Mutational analysis of a minibinder designed against XapR

The target is the DNA-binding transcriptional activator XapR from Escherichia coli.

Target sequence: MERVYRTDLKLLRYFLAVAEELHFGRAAARLNMSQPPLSIHIKELENQLGTQLFIRHSRSVVLTHAGKILMEESRRLLVNANNVLARIEQIGRGEAGRIELGVVGTAMWGRMRPVMRRFLRENPNVDVLFREKMPAMQMALLERRELDAGIWRMATEPPTGFYQLTVA

Starting binder sequence: GREARFRMEDGKLVVTSSYDGEVIERYIPENDDYKDKSAVTMIYPPDSADLLLEDVETAYEVLSNQ

The two are predicted to dock like this:
């Protein structure tokens, strides 16, 4: 049965606006819409998921436990969707692709110079950006698709939920 | 933060480095003999593989031929 697959990304955008504002009127203003249709869309999302995402008191709106989880996951999903669309737009305009790689120390991109020469000679329309970040930050950026891969010296087991590719 | 952008311009490898706001650009000559032999690993999540994977597989093929 198809239950979760019917949820529209629009409904997640509306939900996220309310979750961040904790106020339907301000969320509606942020979305350039009136409040009644926003409230209807939030109810529709809650009905599709079979659970409440907000608790409304007379003067306050708070997230339920499910709402807090959905807020975090909605941010990740929407960033991923935007990254896909942005990449397709770049391809349509013929712009150079970009690969963003995390390193722990700046000596690593020195190590990568011979590799980058060969790679970029064969792929001249690509830019490669190395960013120095601590490992925990790299993993967060990888999960959010704000970094494409990490380049590390260690060849031990990858962190749970990650793949590894040995580079020589 | 610290970062470096690598790109090919007119057949020459160009690197633009930024160290805490200070930006330096130089090209790397063909006779560059940086010879660090340390093992290097690329780490990535499964979900990003579909978008990055073609570029990463190309990099892997180039690296594996070293």
């Amino acid at each position: 049965m198809e239950r979760v697959y019917r949820t529209d990304l629009k409904l997640l955008r509306y939900f996220l606006a309310v979750a961040e504002e904790l106020h339907f009127g301000r969320a509606a203003a942020r979305l350039n819409m009136s409040q009644p249709p926003l409230s209807i869309h939030i109810k529709e999302l809650e009905n599709q998921l079979g659970t409440q995402l907000f608790i409304r008191h007379s003067r306050s709106v708070v997230l339920t436990h499910a709402g807090k989880i959905l807020m975090e996951e909605s941010r990740r999903l929407l960033v991923n969707a935007n990254n896909v669309l942005a990449r397709i737009e770049q391809i349509g305009r013929g712009e150079a692709g970009r690969i963003e790689l995390g390193v722990v120390g700046t000596a690593m991109w020195g190590r990568m110079r011979p590799v980058m020469r060969r790679f970029l000679r064969e792929n001249p329309n690509v830019d490669v950006l190395f960013r120095e970040k601590m490992p925990a930050m790299q993993m967060a950026l990888l999960e959010r698709r704000e970094l494409d891969a990490g380049i590390w010296r260690m060849a031990t087991e990858p962190p749970t939920g990650f793949y590894q590719l040995t580079v020589a | 933060g610290r970062e470096a952008r690598f790109r090919m311009e007119d057949g020459k490898l160009v690197v633009t480095s930024s160290y805490d706001g200070e930006v330096i650009e130089r090209y790397i000559p063909e006779n560059d003999d940086y010879k660090d032999k340390s093992a290097v690993t690329m780490i990535y999540p499964p979900d990003s593989a579909d978008l990055l994977l073609e570029d990463v597989e190309t990099a892997y093929e180039v690296l594996s031929n070293q």

All structures and changes in binding described here are computed from modelled interfaces, and none is measured.

1. F6I+T41D ranks far worse than the starting design, which remains the incumbent (the best design so far). Binder Phe6, in the first strand, rests against target Trp109, Arg113, Met116 and Phe130. Binder Thr41, in the fourth strand, pairs its backbone with target Trp152 and hydrogen-bonds to the Met154 backbone. The variant cannot be placed reliably on the target. Either the loss of the ring or a new charge in a paired strand could be responsible.

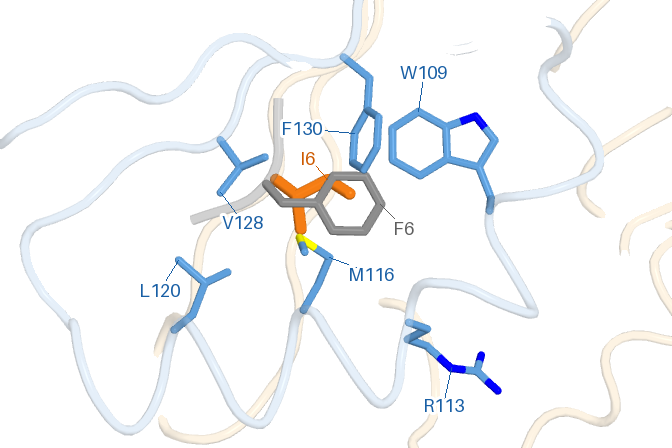
F6I near target Trp109, Arg113, Met116 and Phe130, with the old side chain gray, the new one orange and target residues blue. Each close-up shows one of several predicted models, with close polar atoms joined by dashes; the discussion ignores those that don't recur across predictions.

2. R7P is predicted to be severely damaging. Binder Arg7 only grazes target Leu120, Val126 and Asp127, yet the modelled complex becomes uncertain without it. The backbone is the likelier cause: proline lacks an amide hydrogen and fits poorly in a strand, and the adjacent binder Phe6 pairs with target Val128.

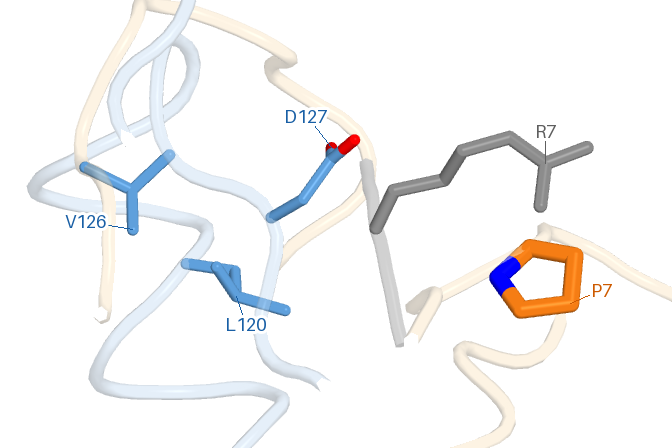
R7P laid onto the earlier design's pose, near target Leu120, Val126 and Asp127.

3. With T41L+T58Q, predicted affinity falls sharply. Leucine removes the hydroxyl of binder Thr41, its probable link to the target Met154 backbone, while glutamine replaces a helix threonine lying against target Phe119. No dependable binding geometry emerges. Both variants altering Thr41 fare badly, but each carries a second mutation, so its role is not isolated.

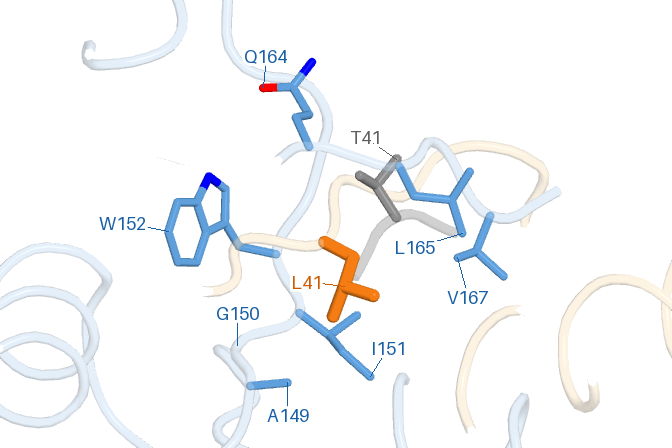
T41L beside target Ile151, Trp152, Gln164 and Leu165.

4. R5D+I43V ranks far below the incumbent. Binder Arg5 sits near target Arg98, so aspartate could in principle relieve a repulsion, although it is a poor strand former. Valine shortens binder Ile43, which contacts target Trp152, Phe162 and Gln164. The variant's placement is too uncertain to show whether strand stability or packing suffers.

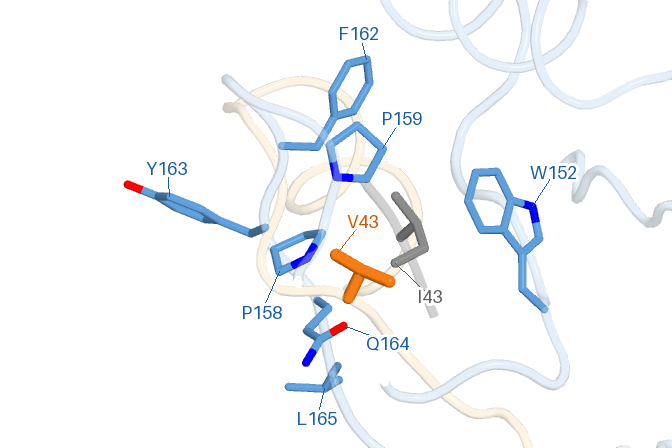
I43V laid onto the earlier design's pose, near target Trp152, Phe162 and Gln164.

5. D47E is predicted to be tolerated, with no clear gain, and is not kept. In the loop before the binder's helix, Asp47 makes a backbone hydrogen bond to target Arg145. The longer Glu47 instead forms a salt bridge with Arg145 and reaches target Arg76. Either acid appears to suit these basic surroundings.

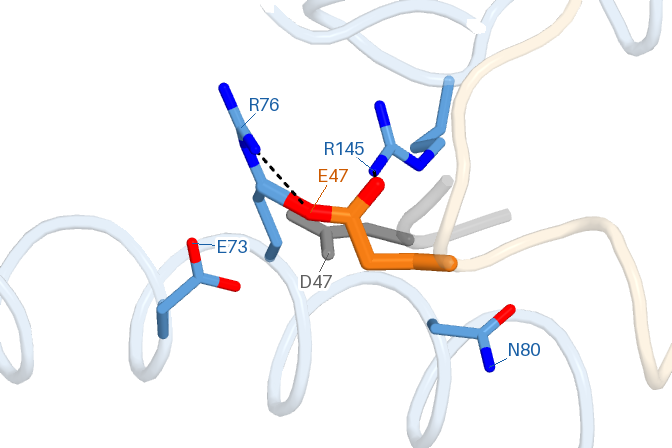
D47E with target Glu73, Arg76, Asn80 and Arg145.

6. Predicted affinity falls with I28L+P29G. Leu28 preserves the contact of binder Ile28 with target Arg113 but loses its backbone hydrogen bond to target Arg117. Gly29 retains the bond that Pro29 makes to Arg117, while the salt bridge from binder Glu30 to that arginine disappears. A more flexible loop may hold Arg117 less well, though the two mutations cannot be separated.

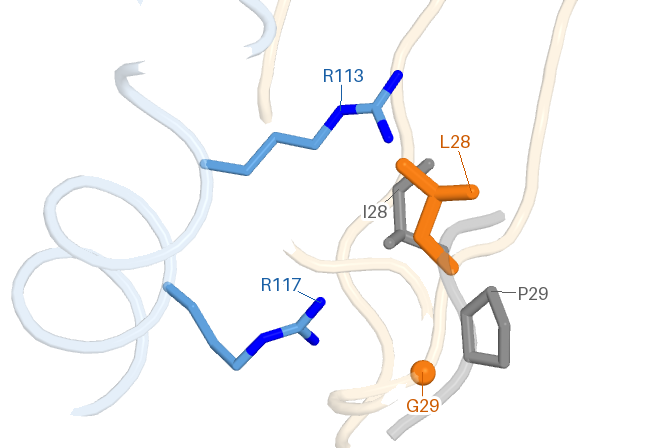
I28L+P29G beside target Arg113 and Arg117.

7. M42R is predicted to be highly damaging. Binder Met42 pairs its backbone with target Leu165 and settles its side chain against target Ala149 and Ile151. With arginine, the model finds no convincing arrangement of the complex. This nonpolar site probably cannot compensate a charged group for its loss of water.

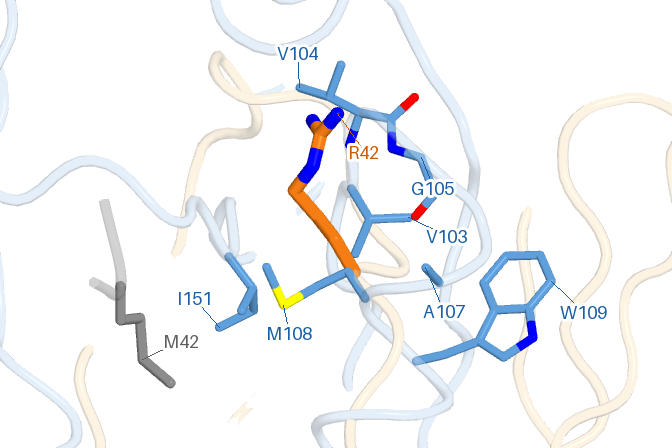
M42R laid onto the earlier design's pose, near target Val103, Met108, Trp109 and Ile151.

8. R2Y ranks much worse. At the start of the binder's first strand, Arg2 touches target Thr106 and holds target Glu132 through both backbone pairing and a salt bridge. Tyrosine cannot supply the charge, which may help secure this end of the strand. The variant's position on the target is uncertain, so that explanation remains tentative.

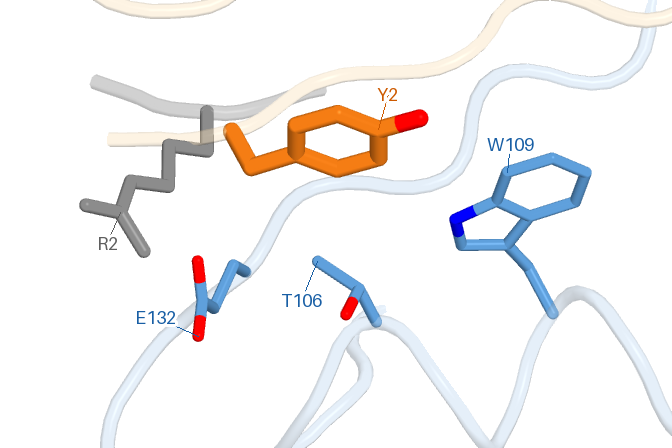
R2Y with target Thr106, Trp109 and Glu132.

9. I43L lowers predicted affinity. Binder Leu43 keeps the backbone pairing with target Gly150 and the contacts with target Trp152 and Phe162, but trades Gln164 for Pro159. Binder Asp47 also gains a salt bridge to target Arg76. These contacts do not readily explain the decline; isoleucine's shape and stronger preference for strands may matter.

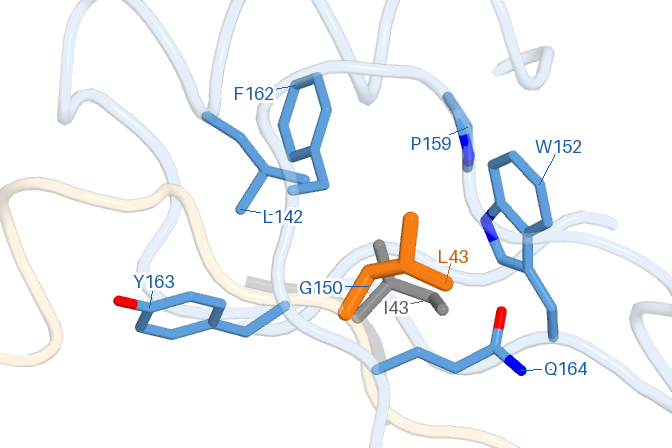
I43L among target Trp152, Pro159, Phe162 and Gln164.

10. S17E+P46K is predicted to be strongly advantageous and becomes the incumbent. In the binder's second strand, Ser17 scarcely reaches target Trp109, whereas Glu17 lies against it and forms a hydrogen bond. In the loop after the fourth strand, Lys46 keeps the contacts of Pro46 with target Gly161 and Tyr163, adding Phe162 and a backbone hydrogen bond with Gly161. Elsewhere, binder Glu3 and Arg7 gain salt bridges to target Arg131 and Asp127, respectively, while binder Tyr19 leaves target Thr106 and Trp109. This variant alone cannot apportion the gain.

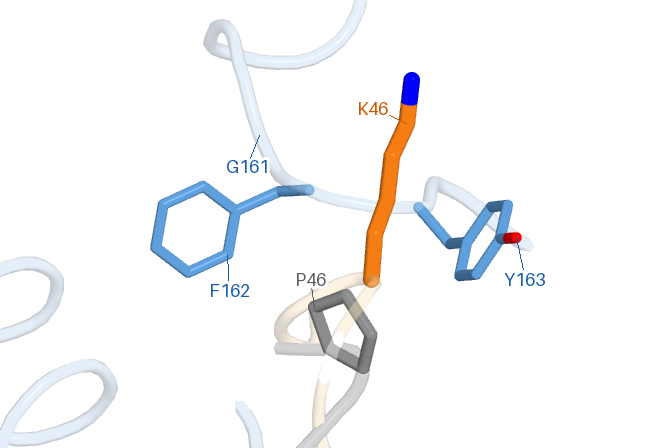
P46K beside target Gly161, Phe162 and Tyr163.

11. K46P, which restores proline while retaining Glu17, ranks worse than the new incumbent. Binder residue 46 loses its backbone hydrogen bond with target Gly161 and its contact with Phe162. Lys46 therefore contributes in this background, plausibly because its amide hydrogen extends the strand pairing, and it stays.

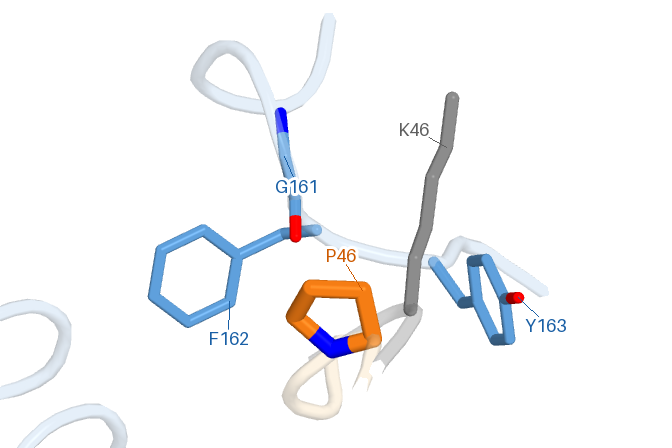
K46P with target Gly161, Phe162 and Tyr163.

12. Predicted affinity drops steeply for M42Q+Y60V. Binder Met42 contacts target Ala149, Ile151 and Val167 and pairs with Leu165, but Gln42 only skims that surface. In the helix, Val60 largely gives up the contact of Tyr60 with target Leu165. Binder Asp36 also loses its bonds to target Arg111 and Arg153. The result agrees with M42R in suggesting that position 42 needs a nonpolar side chain, although Y60V may share the blame.

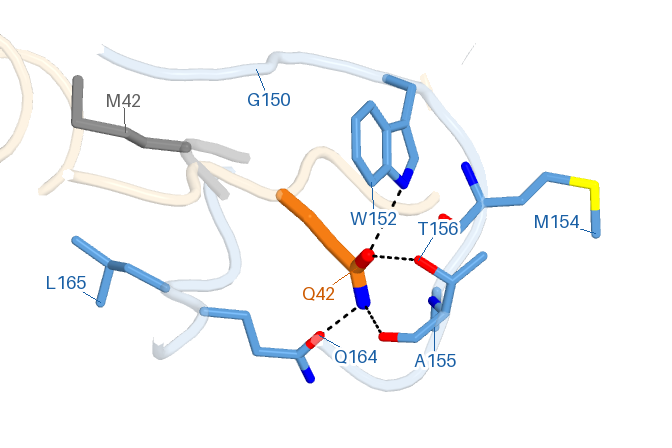
M42Q near target Gly150, Trp152, Gln164 and Leu165.

13. Predicted affinity rises with D55L, which joins S17E+P46K in the incumbent. Asp55, on the binder's helix, touches target Ile99 and forms a salt bridge with target Arg87. Leucine gives up that bridge but nestles among target Ile99, Leu101, Met116 and Phe119. Covering this hydrophobic patch appears to be worth more than the ion pair. Smaller shifts occur elsewhere, including a new hydrogen bond from binder Thr41 to target Thr166.

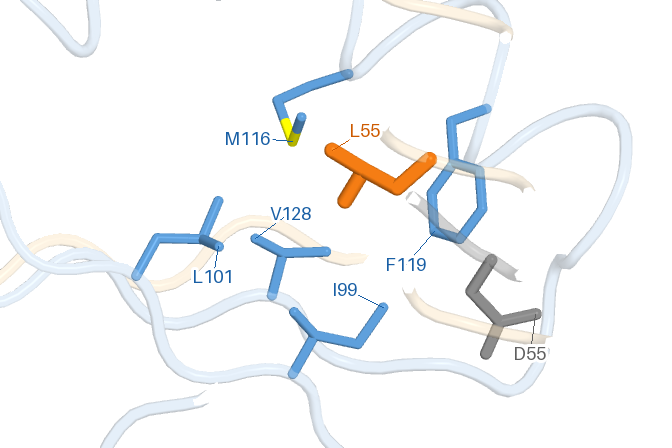
D55L with the old binder laid onto the new pose, among target Ile99, Leu101, Met116 and Phe119.

14. K46P, now in the presence of Leu55, ranks about level with the incumbent, and Lys46 is retained. Proline again forfeits the backbone bond with target Gly161 and the Phe162 contact, while binder Ile43 gains a contact with target Pro159. The same local loss thus matters less than in variant 11, perhaps because the better-seated helix compensates.

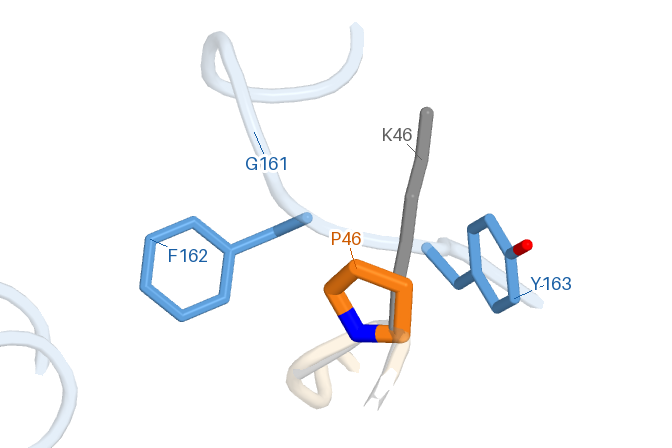
K46P in the Leu55 background, beside target Gly161, Phe162 and Tyr163.

15. L51T leaves predicted affinity essentially unchanged and is not adopted. Binder Leu51, about a helical turn from Leu55, touches target Ile99, Phe119 and Val126. Threonine loses Val126 but keeps the others. This position seems to lie at the rim of the hydrophobic patch, where a smaller, more polar residue suffices.

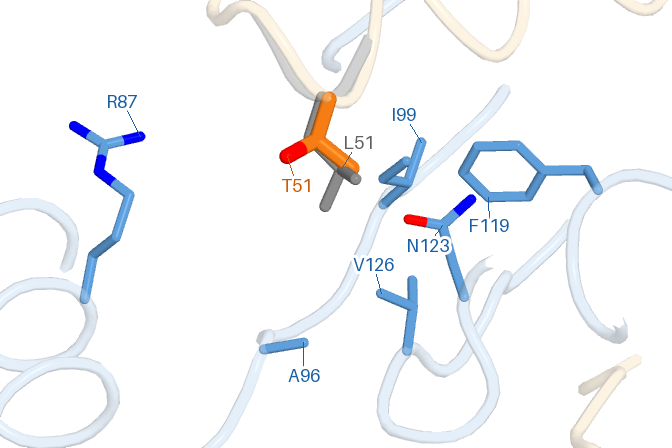
L51T near target Ile99, Phe119 and Val126.

16. E17D is predicted to be tolerated, and the incumbent stands. The shorter binder Asp17 loses the hydrogen bond to target Trp109 and hardly touches the ring, while binder Arg2 gains a contact with it. The Glu17 hydrogen bond therefore appears dispensable here, although the retained negative charge could still be useful.

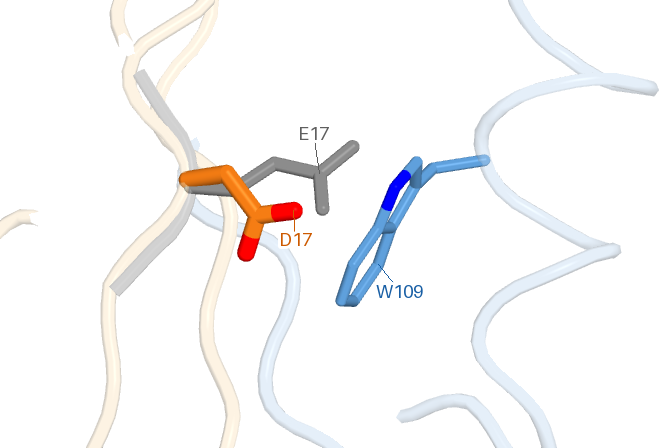
E17D beside target Trp109.

17. E3V+L51I ranks about the same as the incumbent and is not carried forward. Binder Val3 keeps the contact of Glu3 with target Leu129 but loses target Arg131. Binder Ile51 preserves the contacts of Leu51 and adds target Asn123. Both positions seem permissive, unless opposing effects cancel.

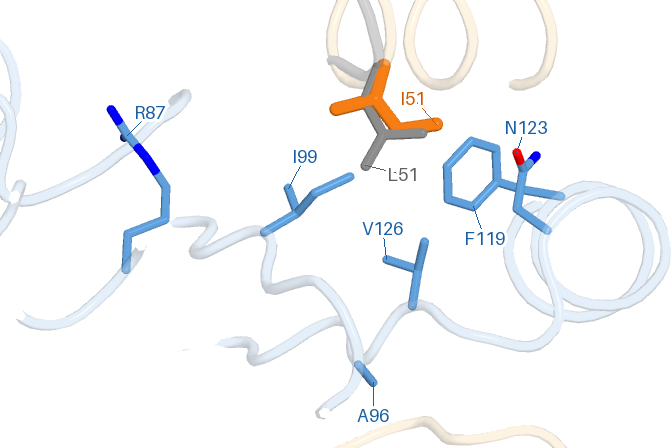
L51I near target Ile99, Phe119, Asn123 and Val126.

18. R7K is predicted to be neutral, so Arg7 stays. Binder Lys7 still lies against target Asp127 but no longer forms the salt bridge. That bridge evidently adds little, which supports the inference that proline is damaging at this position through its effect on the backbone.

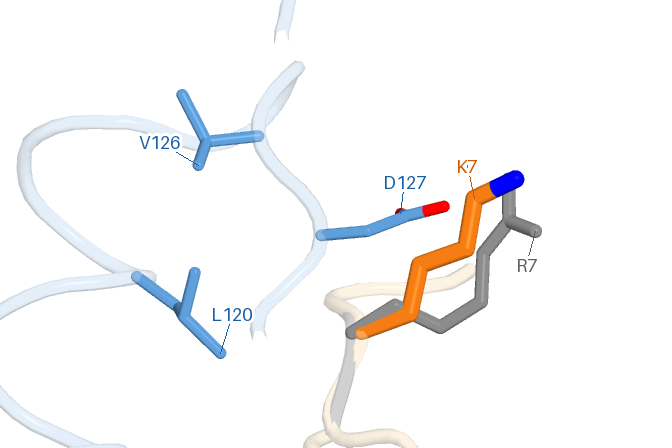
R7K with target Leu120, Val126 and Asp127.

19. With T58R, predicted affinity holds steady, and the incumbent is unchanged. Binder Arg58 keeps the contacts of Thr58 with target Arg118 and Phe119. It gains a salt bridge to target Glu122 but brings its charge close to Arg118, and these effects may offset each other. Binder Tyr34 also loses its links to target Ala107 and Arg111.

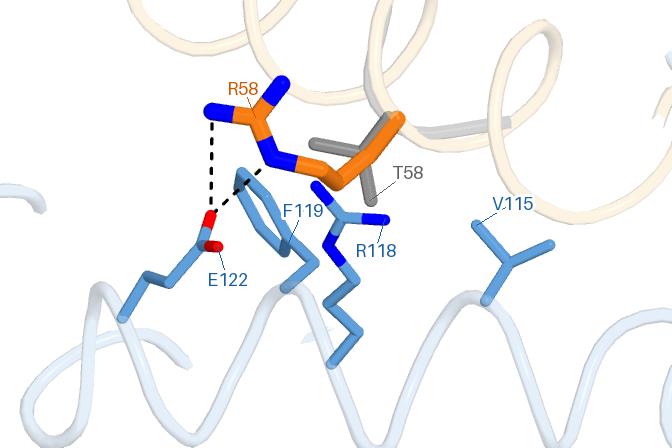
T58R with the old binder laid onto the new pose, near target Arg118, Phe119 and Glu122.

The best design overall carries S17E+P46K+D55L. It ranks far better than the starting design, and its interface is predicted with confidence.

Final binder sequence: GREARFRMEDGKLVVTESYDGEVIERYIPENDDYKDKSAVTMIYPKDSADLLLELVETAYEVLSNQ

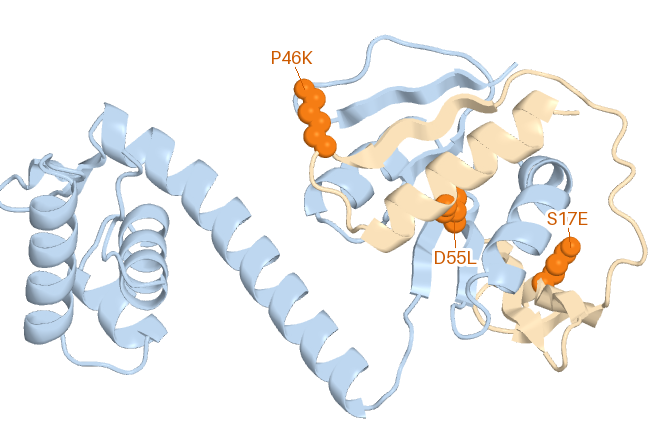
The whole final complex, with the target pale blue, the binder pale orange and the side chains that differ from the start as orange spheres.

The predictions favor a binder that pairs strands with two parts of XapR. Binder Arg2, Ala4 and Phe6 pair with target Glu132, Phe130 and Val128. Arginine is preferred to tyrosine at position 2, and the Phe6 ring is best kept, although it is never changed alone. Binder residues 40 to 44 run between target Gly150 to Trp152 and Tyr163 to Val167. Here the predictions favor nonpolar methionine at 42, isoleucine over leucine at 43 and, less certainly, threonine at 41. Lysine at 46 extends the pairing to target Gly161, with a benefit that depends on the background.

On the binder's helix, the predictions favor hydrophobic leucine over aspartate at 55, facing target Ile99, Leu101, Met116 and Phe119. Tyr60 covers target Leu165 and is safest retained, as are Ile28 and Pro29 in the loop near target Arg113 and Arg117. Binder positions 3, 7, 17, 47, 51 and 58 accept certain replacements, and ion pairs gained or lost among them make little predicted difference. The changes to avoid are proline within a paired strand, charged or polar groups at position 42, and loss of the bulky side chains that cover the target's nonpolar surfaces.